# Antibody mutations against At5g54830

The target is Arabidopsis thaliana cytochrome b561, DM13 and DOMON domain-containing protein At5g54830, in a sequence that may cover just one domain: SSLIGHESEFKMLQHQLRGVFTVVDDCSFRVSRFDMLSGSEVHWWGAMSSDFDNMTNDGFVISDQKLNQTFKNSSFIVRLLGNVTWDKLGVVSVWDLPTASDFGHVLLS

Starting antibody Fv, numbered sequentially along its heavy (H:) and light (L:) chains: VH: QVQLQQSGPRLVRPSQTLSLTCAISGDSVSRNDAIWNWIRQSPSRGLEWLGYTYYRSKWYNDYAVSVKSRITVNPDTSRNQFTLQLNSVTPEDTALYYCARGTQHWAFDYWGQGTLVTVSS VL: QSALTQPASVSGSPGQSITISCTGTSSDVGQYNEVSWYQQHPDKAPKVLLYHVSNQPSGVSSRFSGSKSGNTASLTISGLQAEDQADYHCSSFTLSHTLVFGGGTKLTVL

Modelled complex:
Amino acid sequence: SSLIGHESEFKMLQHQLRGVFTVVDDCSFRVSRFDMLSGSEVHWWGAMSSDFDNMTNDGFVISDQKLNQTFKNSSFIVRLLGNVTWDKLGVVSVWDLPTASDFGHVLLS
Amino acid sequence: QVQLQQSGPRLVRPSQTLSLTCAISGDSVSRNDAIWNWIRQSPSRGLEWLGYTYYRSKWYNDYAVSVKSRITVNPDTSRNQFTLQLNSVTPEDTALYYCARGTQHWAFDYWGQGTLVTVSS
Amino acid sequence: QSALTQPASVSGSPGQSITISCTGTSSDVGQYNEVSWYQQHPDKAPKVLLYHVSNQPSGVSSRFSGSKSGNTASLTISGLQAEDQADYHCSSFTLSHTLVFGGGTKLTVL
Repeated sequence: SSLIGHESEFKMLQHQLRGVFTVVDDCSFRVSRFDMLSGSEVHWWGAMSSDFDNMTNDGFVISDQKLNQTFKNSSFIVRLLGNVTWDKLGVVSVWDLPTASDFGHVLLS
Repeated sequence: QVQLQQSGPRLVRPSQTLSLTCAISGDSVSRNDAIWNWIRQSPSRGLEWLGYTYYRSKWYNDYAVSVKSRITVNPDTSRNQFTLQLNSVTPEDTALYYCARGTQHWAFDYWGQGTLVTVSS
Repeated sequence: QSALTQPASVSGSPGQSITISCTGTSSDVGQYNEVSWYQQHPDKAPKVLLYHVSNQPSGVSSRFSGSKSGNTASLTISGLQAEDQADYHCSSFTLSHTLVFGGGTKLTVL
């Protein structure tokens, strides 16, 4: 994908979310200096746009790794689910599913 | 104005299934930012969250560990309601049962009127 | 079981301020700001007084206020009135994705 090497900072919206997002390859990304206060059921979430209704109605889980703890200055690799490709994503969000809440996101131009 | 109206039996025999319905007016069970909950209250245990259903591109559920093997919470969009089914009840399931709408802050801002269910022979 | 500890009862006189505590752990009240308070009169469903520690829903008197410090949340009722006599419950989201309630506090207005 032409997105490999793309790097941006999460837009902080809630739960003190911070970090750097880096596309590593066709099936994974890295987060660095990742901070997040705990939510209720937090997922790596993908959508075509950051619009609230698009996120809630047409968004989807992009990794089976849940974010159900507090993170402080953490770095790790996140693997995309097998049916998820970069061309299907305009946004990657840290998303609390029950509360329909965007903790923060990156835009994939 | 949002209202939650409960219905269901007041007496259930041990080993049977408790079934309750919560009908919603002034709101939609499928709205994309609400959480639909069942909560019960007894003198010995106080308030106890039992489970929920909600819609976010598809339907999701979760249940309290204490009842997880016996409980189902189901939406019914055509009737704009959601139900509680608790299987294999015992007298310890005797309680006042409430349905409630949950908010994005895990607060319960609208409650049904309550249904006192007695489990006894 | 209740994961949150409240005093069983508190009392006060009209016009006084009283505070009800709700003590949890670093895995619930200490970690999450999703702490709520409910007032329950006899034979009535609970009614939310505060959510997100200190936020008031529309129609709730400014006499009700909330705060938290460490693992303890507090509900303060100022200008105590006879109609404040009721049971008060706190709740918190937990790390296990469950909602837990305190054991409840009976407020008597003398």

Every structure and binding outcome here is a computed prediction, not a measurement.

## 1. H:I35V/L:H52Y

Does H:I35V/L:H52Y improve, impair or maintain binding?

It is predicted to improve binding greatly. The starting antibody has no reliable placement on the target, whereas this mutant settles with H:V35, in CDR-H1, against target P98. Valine's compact, nonpolar side chain suits a proline ring. L:Y52, in CDR-L2, makes no consistent contact. This comparison cannot divide the credit, and both mutations enter the baseline, the best design so far.

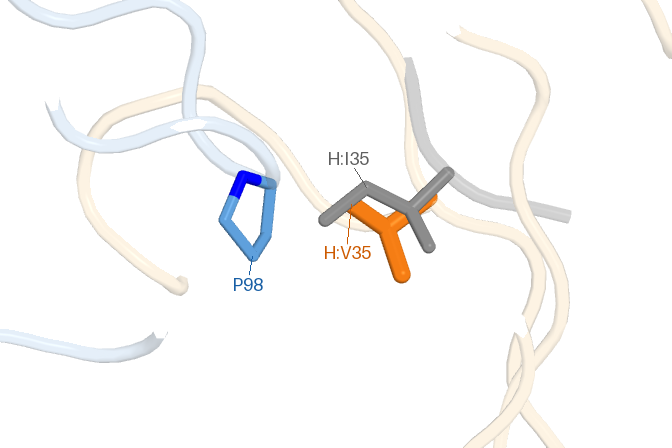
H:I35V is shown near target P98, with the old side chain gray, the new one orange and the target blue. Dashes in these pictures mark polar contacts in a single prediction; the description keeps to bonds found in a majority of the models.

## 2. L:F93E

Would L:F93E hurt how this binder sticks to the target?

Yes, it is predicted to hurt badly. L:F93, in CDR-L3, rests against target G39, and with glutamate the antibody has no dependable pose. Glycine leaves the backbone accessible to a flat ring, so a flexible, charged replacement probably fits poorly. The baseline stays.

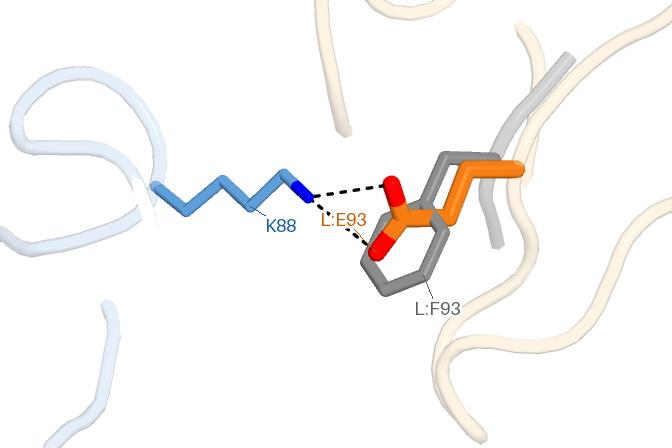
L:F93E appears with target K88, the old binder overlaid on the new pose.

## 3. H:R56K

Is binding preserved in the H:R56K mutant?

No, predicted binding is sharply reduced. H:R56, in CDR-H2, hydrogen-bonds to the backbone of target L97 and P98 and leans on L97. Lysine keeps the positive charge, yet the placement becomes uncertain. This suggests that arginine's broad guanidinium group, with several hydrogen-bond donors, matters beyond its charge. Arginine is kept.

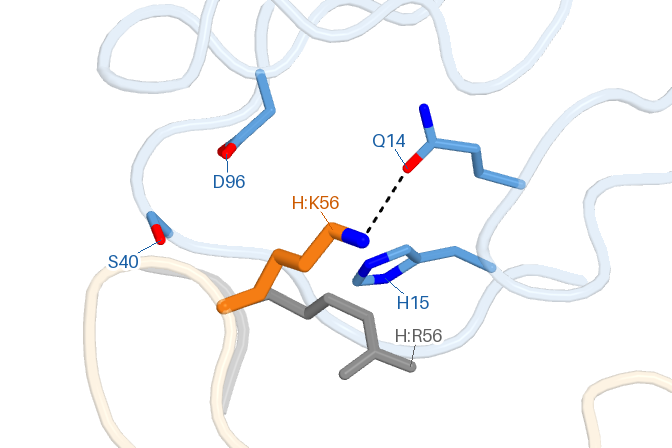
H:R56K appears with target Q14, H15, S40 and D96, the old binder overlaid on the new pose.

## 4. H:R56H

Would you expect H:R56H to improve, impair or maintain binding?

A severe impairment is predicted, with no convincing docked arrangement. Histidine can form hydrogen bonds, but it is probably too short to reach the backbone of target L97 and P98 as arginine does. The baseline is unchanged.

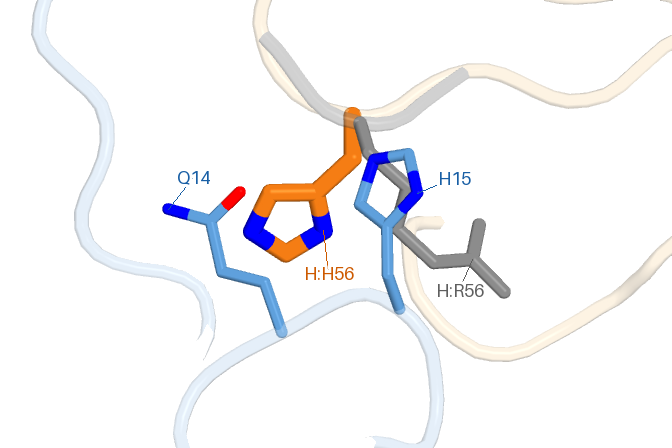
H:R56H appears with target Q14 and H15, the old binder overlaid on the new pose.

## 5. H:Y54W

Would H:Y54W weaken the antibody's hold?

Yes, the modelled hold is much weaker. H:Y54, in CDR-H2, lies against the nonpolar target pair L97 and P98. Tryptophan is also aromatic, but the mutant finds no clear pose, perhaps because the larger ring system crowds this patch. Tyrosine stays.

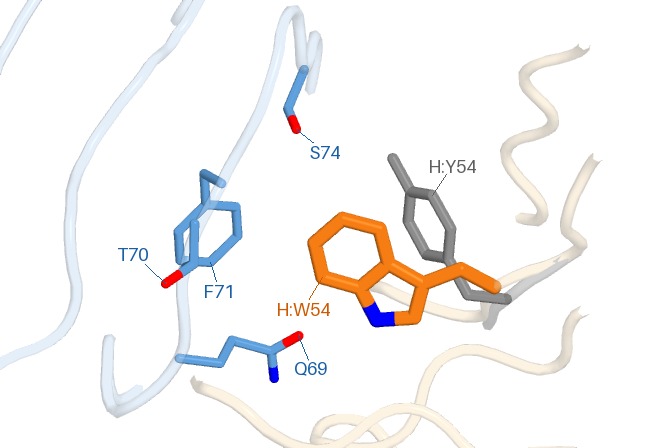
H:Y54W appears with target Q69, T70, F71 and S74, the old binder overlaid on the new pose.

## 6. L:F93Y

Does the L:F93Y mutant preserve binding?

Yes, predicted binding is preserved and greatly improved. Where phenylalanine rests on target G39, tyrosine hydrogen-bonds to both the backbone and side chain of target S40. Nearby, L:H97 gains contact with that serine. The added hydroxyl seems to give this polar loop a partner while retaining the ring. L:F93Y joins the baseline.

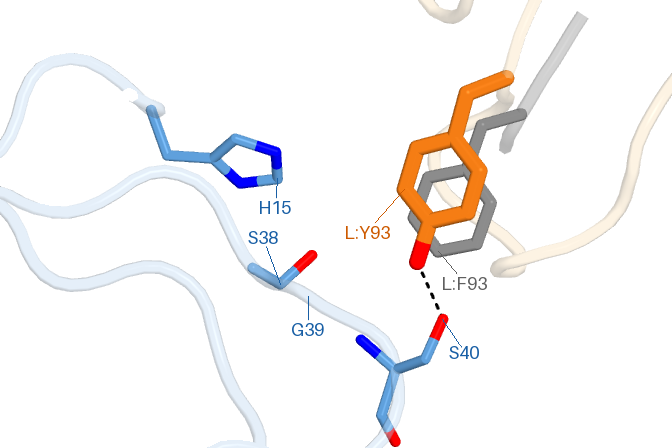
L:F93Y is shown with target H15, S38, G39 and S40.

## 7. H:R56W/L:Q31F

Is binding improved, impaired or maintained by H:R56W/L:Q31F?

It is predicted to be heavily impaired. In the baseline, H:R56 lies against target L97 and P98 and bonds to their backbone, while L:Q31, in CDR-L1, touches target L37. The mutant cannot be placed reliably. Losing arginine's hydrogen bonds would fit the lysine and histidine results, although L:F31 may contribute. Neither mutation is kept.

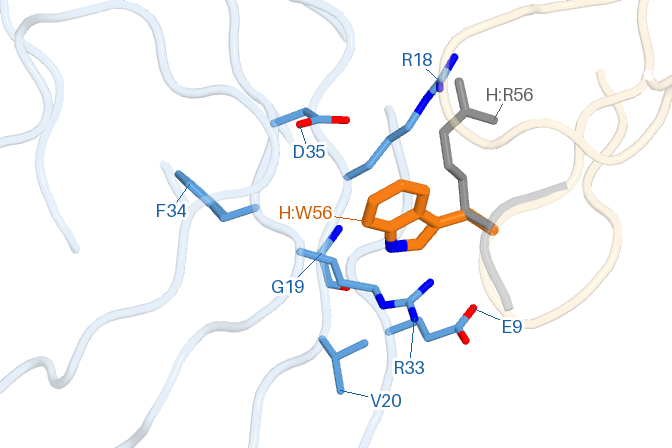
H:R56W appears with target residues including R18, R33 and F34, the old binder overlaid on the new pose.

## 8. H:Y54L/L:Q31H

Would H:Y54L/L:Q31H hurt attachment to the target?

Yes, a large loss is expected. The mutations alter the contacts of H:Y54 with target L97 and P98 and of L:Q31 with target L37, leaving the pose doubtful. Leucine is hydrophobic but may miss the broad contact of a ring. Its effect cannot be separated from that of L:H31, and the baseline stands.

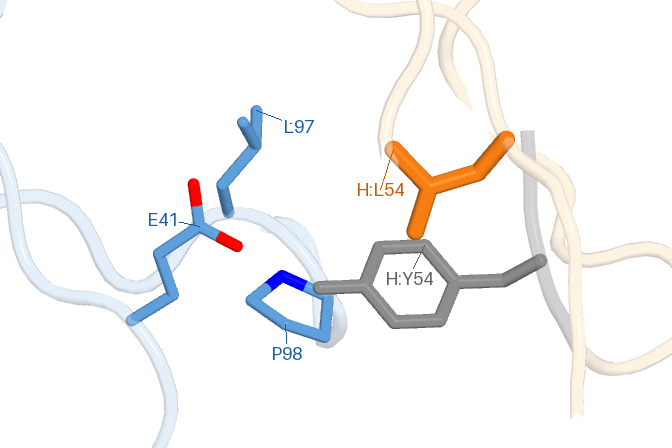
H:Y54L is shown with target E41, L97 and P98.

## 9. L:Y52H

Is binding retained with L:Y52H?

No, computed binding falls steeply. Restoring the starting histidine removes the well-defined pose even with H:V35 present, so the tyrosine matters in its own right. L:Y52 only grazes target L13 and Q14, and these contacts do not explain so large an effect. The baseline keeps tyrosine.

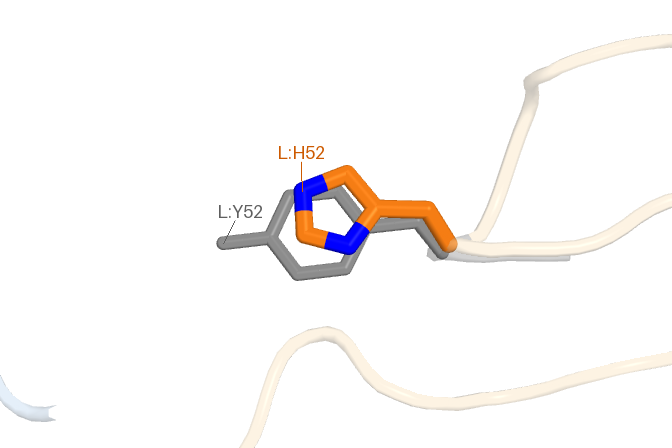
L:Y52H appears with the old binder overlaid on the new pose and no target residue close enough to draw.

## 10. H:D33T/L:Q31N

Does H:D33T/L:Q31N strengthen, weaken or maintain binding?

It is predicted to strengthen binding. H:D33, in CDR-H1, merely brushes target F52, T56 and A100, whereas threonine sits against F52. An uncharged side chain with a methyl group plausibly suits that aromatic surface better than a carboxylate. The shorter L:N31 keeps the contact with target L37. Neither mutation is tested alone, and both enter the baseline.

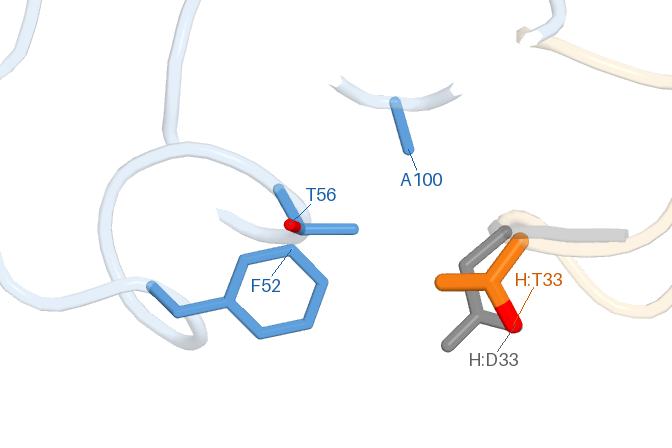
H:D33T is shown with target F52, T56 and A100.

## 11. H:T33I/H:Y54V

Would H:T33I/H:Y54V loosen the binder's grip?

Yes, the predicted grip is far weaker, and the pose is uncertain. Isoleucine adds bulk and removes a hydroxyl where H:T33 meets target F52. Valine may be too short to cover target L97 and P98 as H:Y54 does. Either or both could be responsible, and neither is carried forward.

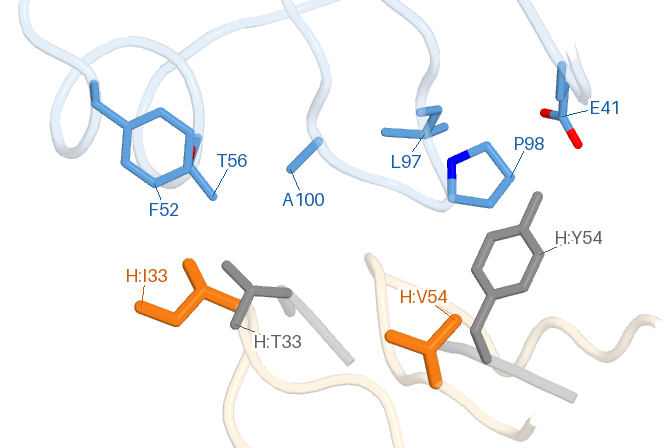
H:T33I/H:Y54V is shown with target E41, F52, T56, L97, P98 and A100.

## 12. H:Y54H/L:N31Q

Is binding preserved in the H:Y54H/L:N31Q mutant?

No, modelled binding is greatly reduced, with no trustworthy placement. Histidine offers target L97 and P98 a smaller, more polar ring than tyrosine. Both L:N31 and the earlier L:Q31 contact target L37, so suspicion leans toward H:Y54H, though this pair cannot establish that. The baseline holds.

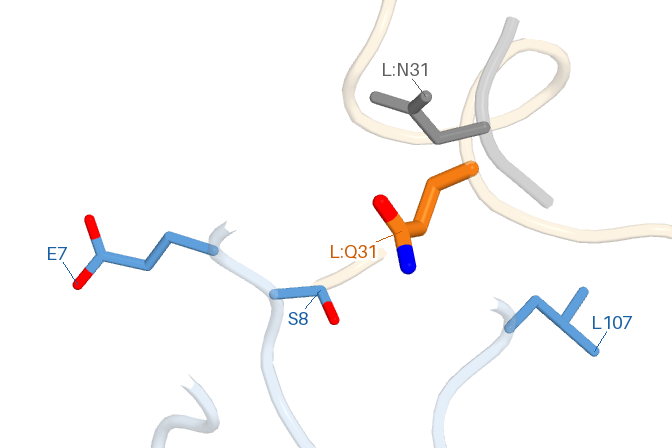
L:N31Q appears with target E7, S8 and L107, the old binder overlaid on the new pose.

## 13. L:N31Q/L:E34M

Should L:N31Q/L:E34M improve, impair or maintain binding?

It is expected to impair binding severely. L:E34, in CDR-L1, touches and hydrogen-bonds to target H15, and the mutant has no settled pose. Methionine is a poor hydrogen-bond partner, which may explain the loss, but lengthening L:N31 beside target L37 could also matter. Both mutations are dropped.

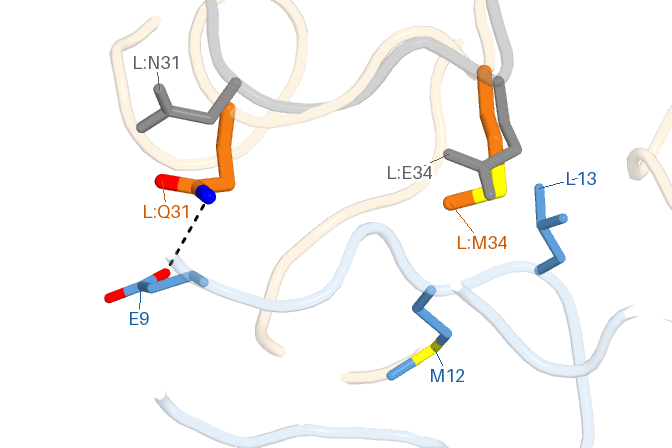
L:N31Q/L:E34M appears with target E9, M12 and L13, the old binder overlaid on the new pose.

## 14. L:E34L/L:H97N

Would L:E34L/L:H97N hurt how the antibody sticks?

Yes, it is predicted to hurt greatly, leaving the placement unresolved. Leucine cannot reproduce the hydrogen bond from L:E34 to target H15. L:H97, in CDR-L3, lies along target S38, G39 and S40, bonding to the S38 side chain and G39 backbone, and asparagine may not span that stretch. The two effects are not separated, and the baseline is unchanged.

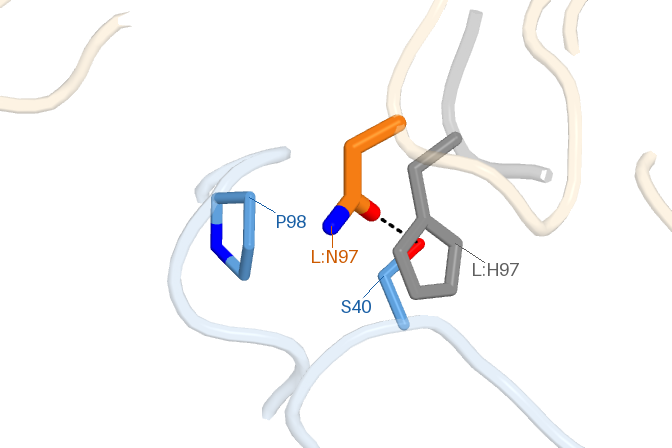
L:H97N appears with target S40 and P98, the old binder overlaid on the new pose.

## What this target wants from a binder

The best design is mutant 10, which carries H:D33T/H:I35V/L:Q31N/L:H52Y/L:F93Y and is predicted to bind far better than the start: VH: QVQLQQSGPRLVRPSQTLSLTCAISGDSVSRNTAVWNWIRQSPSRGLEWLGYTYYRSKWYNDYAVSVKSRITVNPDTSRNQFTLQLNSVTPEDTALYYCARGTQHWAFDYWGQGTLVTVSS VL: QSALTQPASVSGSPGQSITISCTGTSSDVGNYNEVSWYQQHPDKAPKVLLYYVSNQPSGVSSRFSGSKSGNTASLTISGLQAEDQADYHCSSYTLSHTLVFGGGTKLTVL

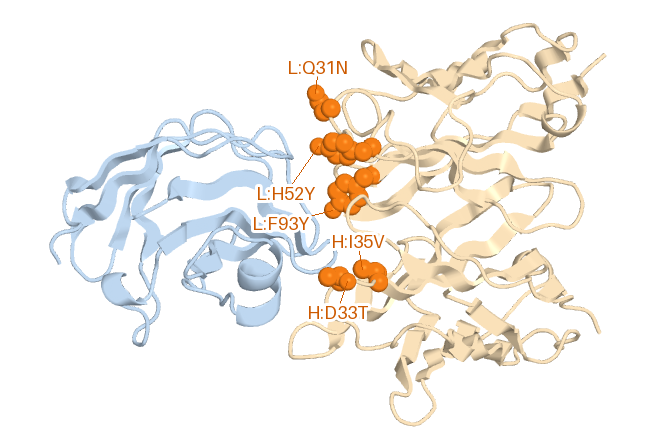
The whole final complex shows the target in pale blue and the binder in pale orange, with side chains that differ from the start as orange spheres.

On the heavy chain, the predictions favor close packing around target L97, P98 and T99, supplied by compact H:V35 and aromatic H:Y54, H:Y60 and H:W106, with arginine at H:56 bonding to the backbone. Small, neutral H:T33 meets target F52. H:N32 bonds to target N57, and H:Q104 to target A100 and S101, although neither position is varied.

On the light chain, they favor hydrogen-bond partners: L:E34 for target H15, and L:Y32, L:Y93 and L:H97 for the target loop from S38 to S40. An amide at L:31 suits the contact with target L37, and tyrosine is preferred over histidine at L:52 despite its scant contact.

The predictions argue against replacing H:R56, even with lysine, enlarging H:Y54 or putting glutamate at L:93. Smaller residues at H:54, hydrophobic ones at L:34 and asparagine at L:97 also look unfavorable, though that evidence comes only from paired mutations.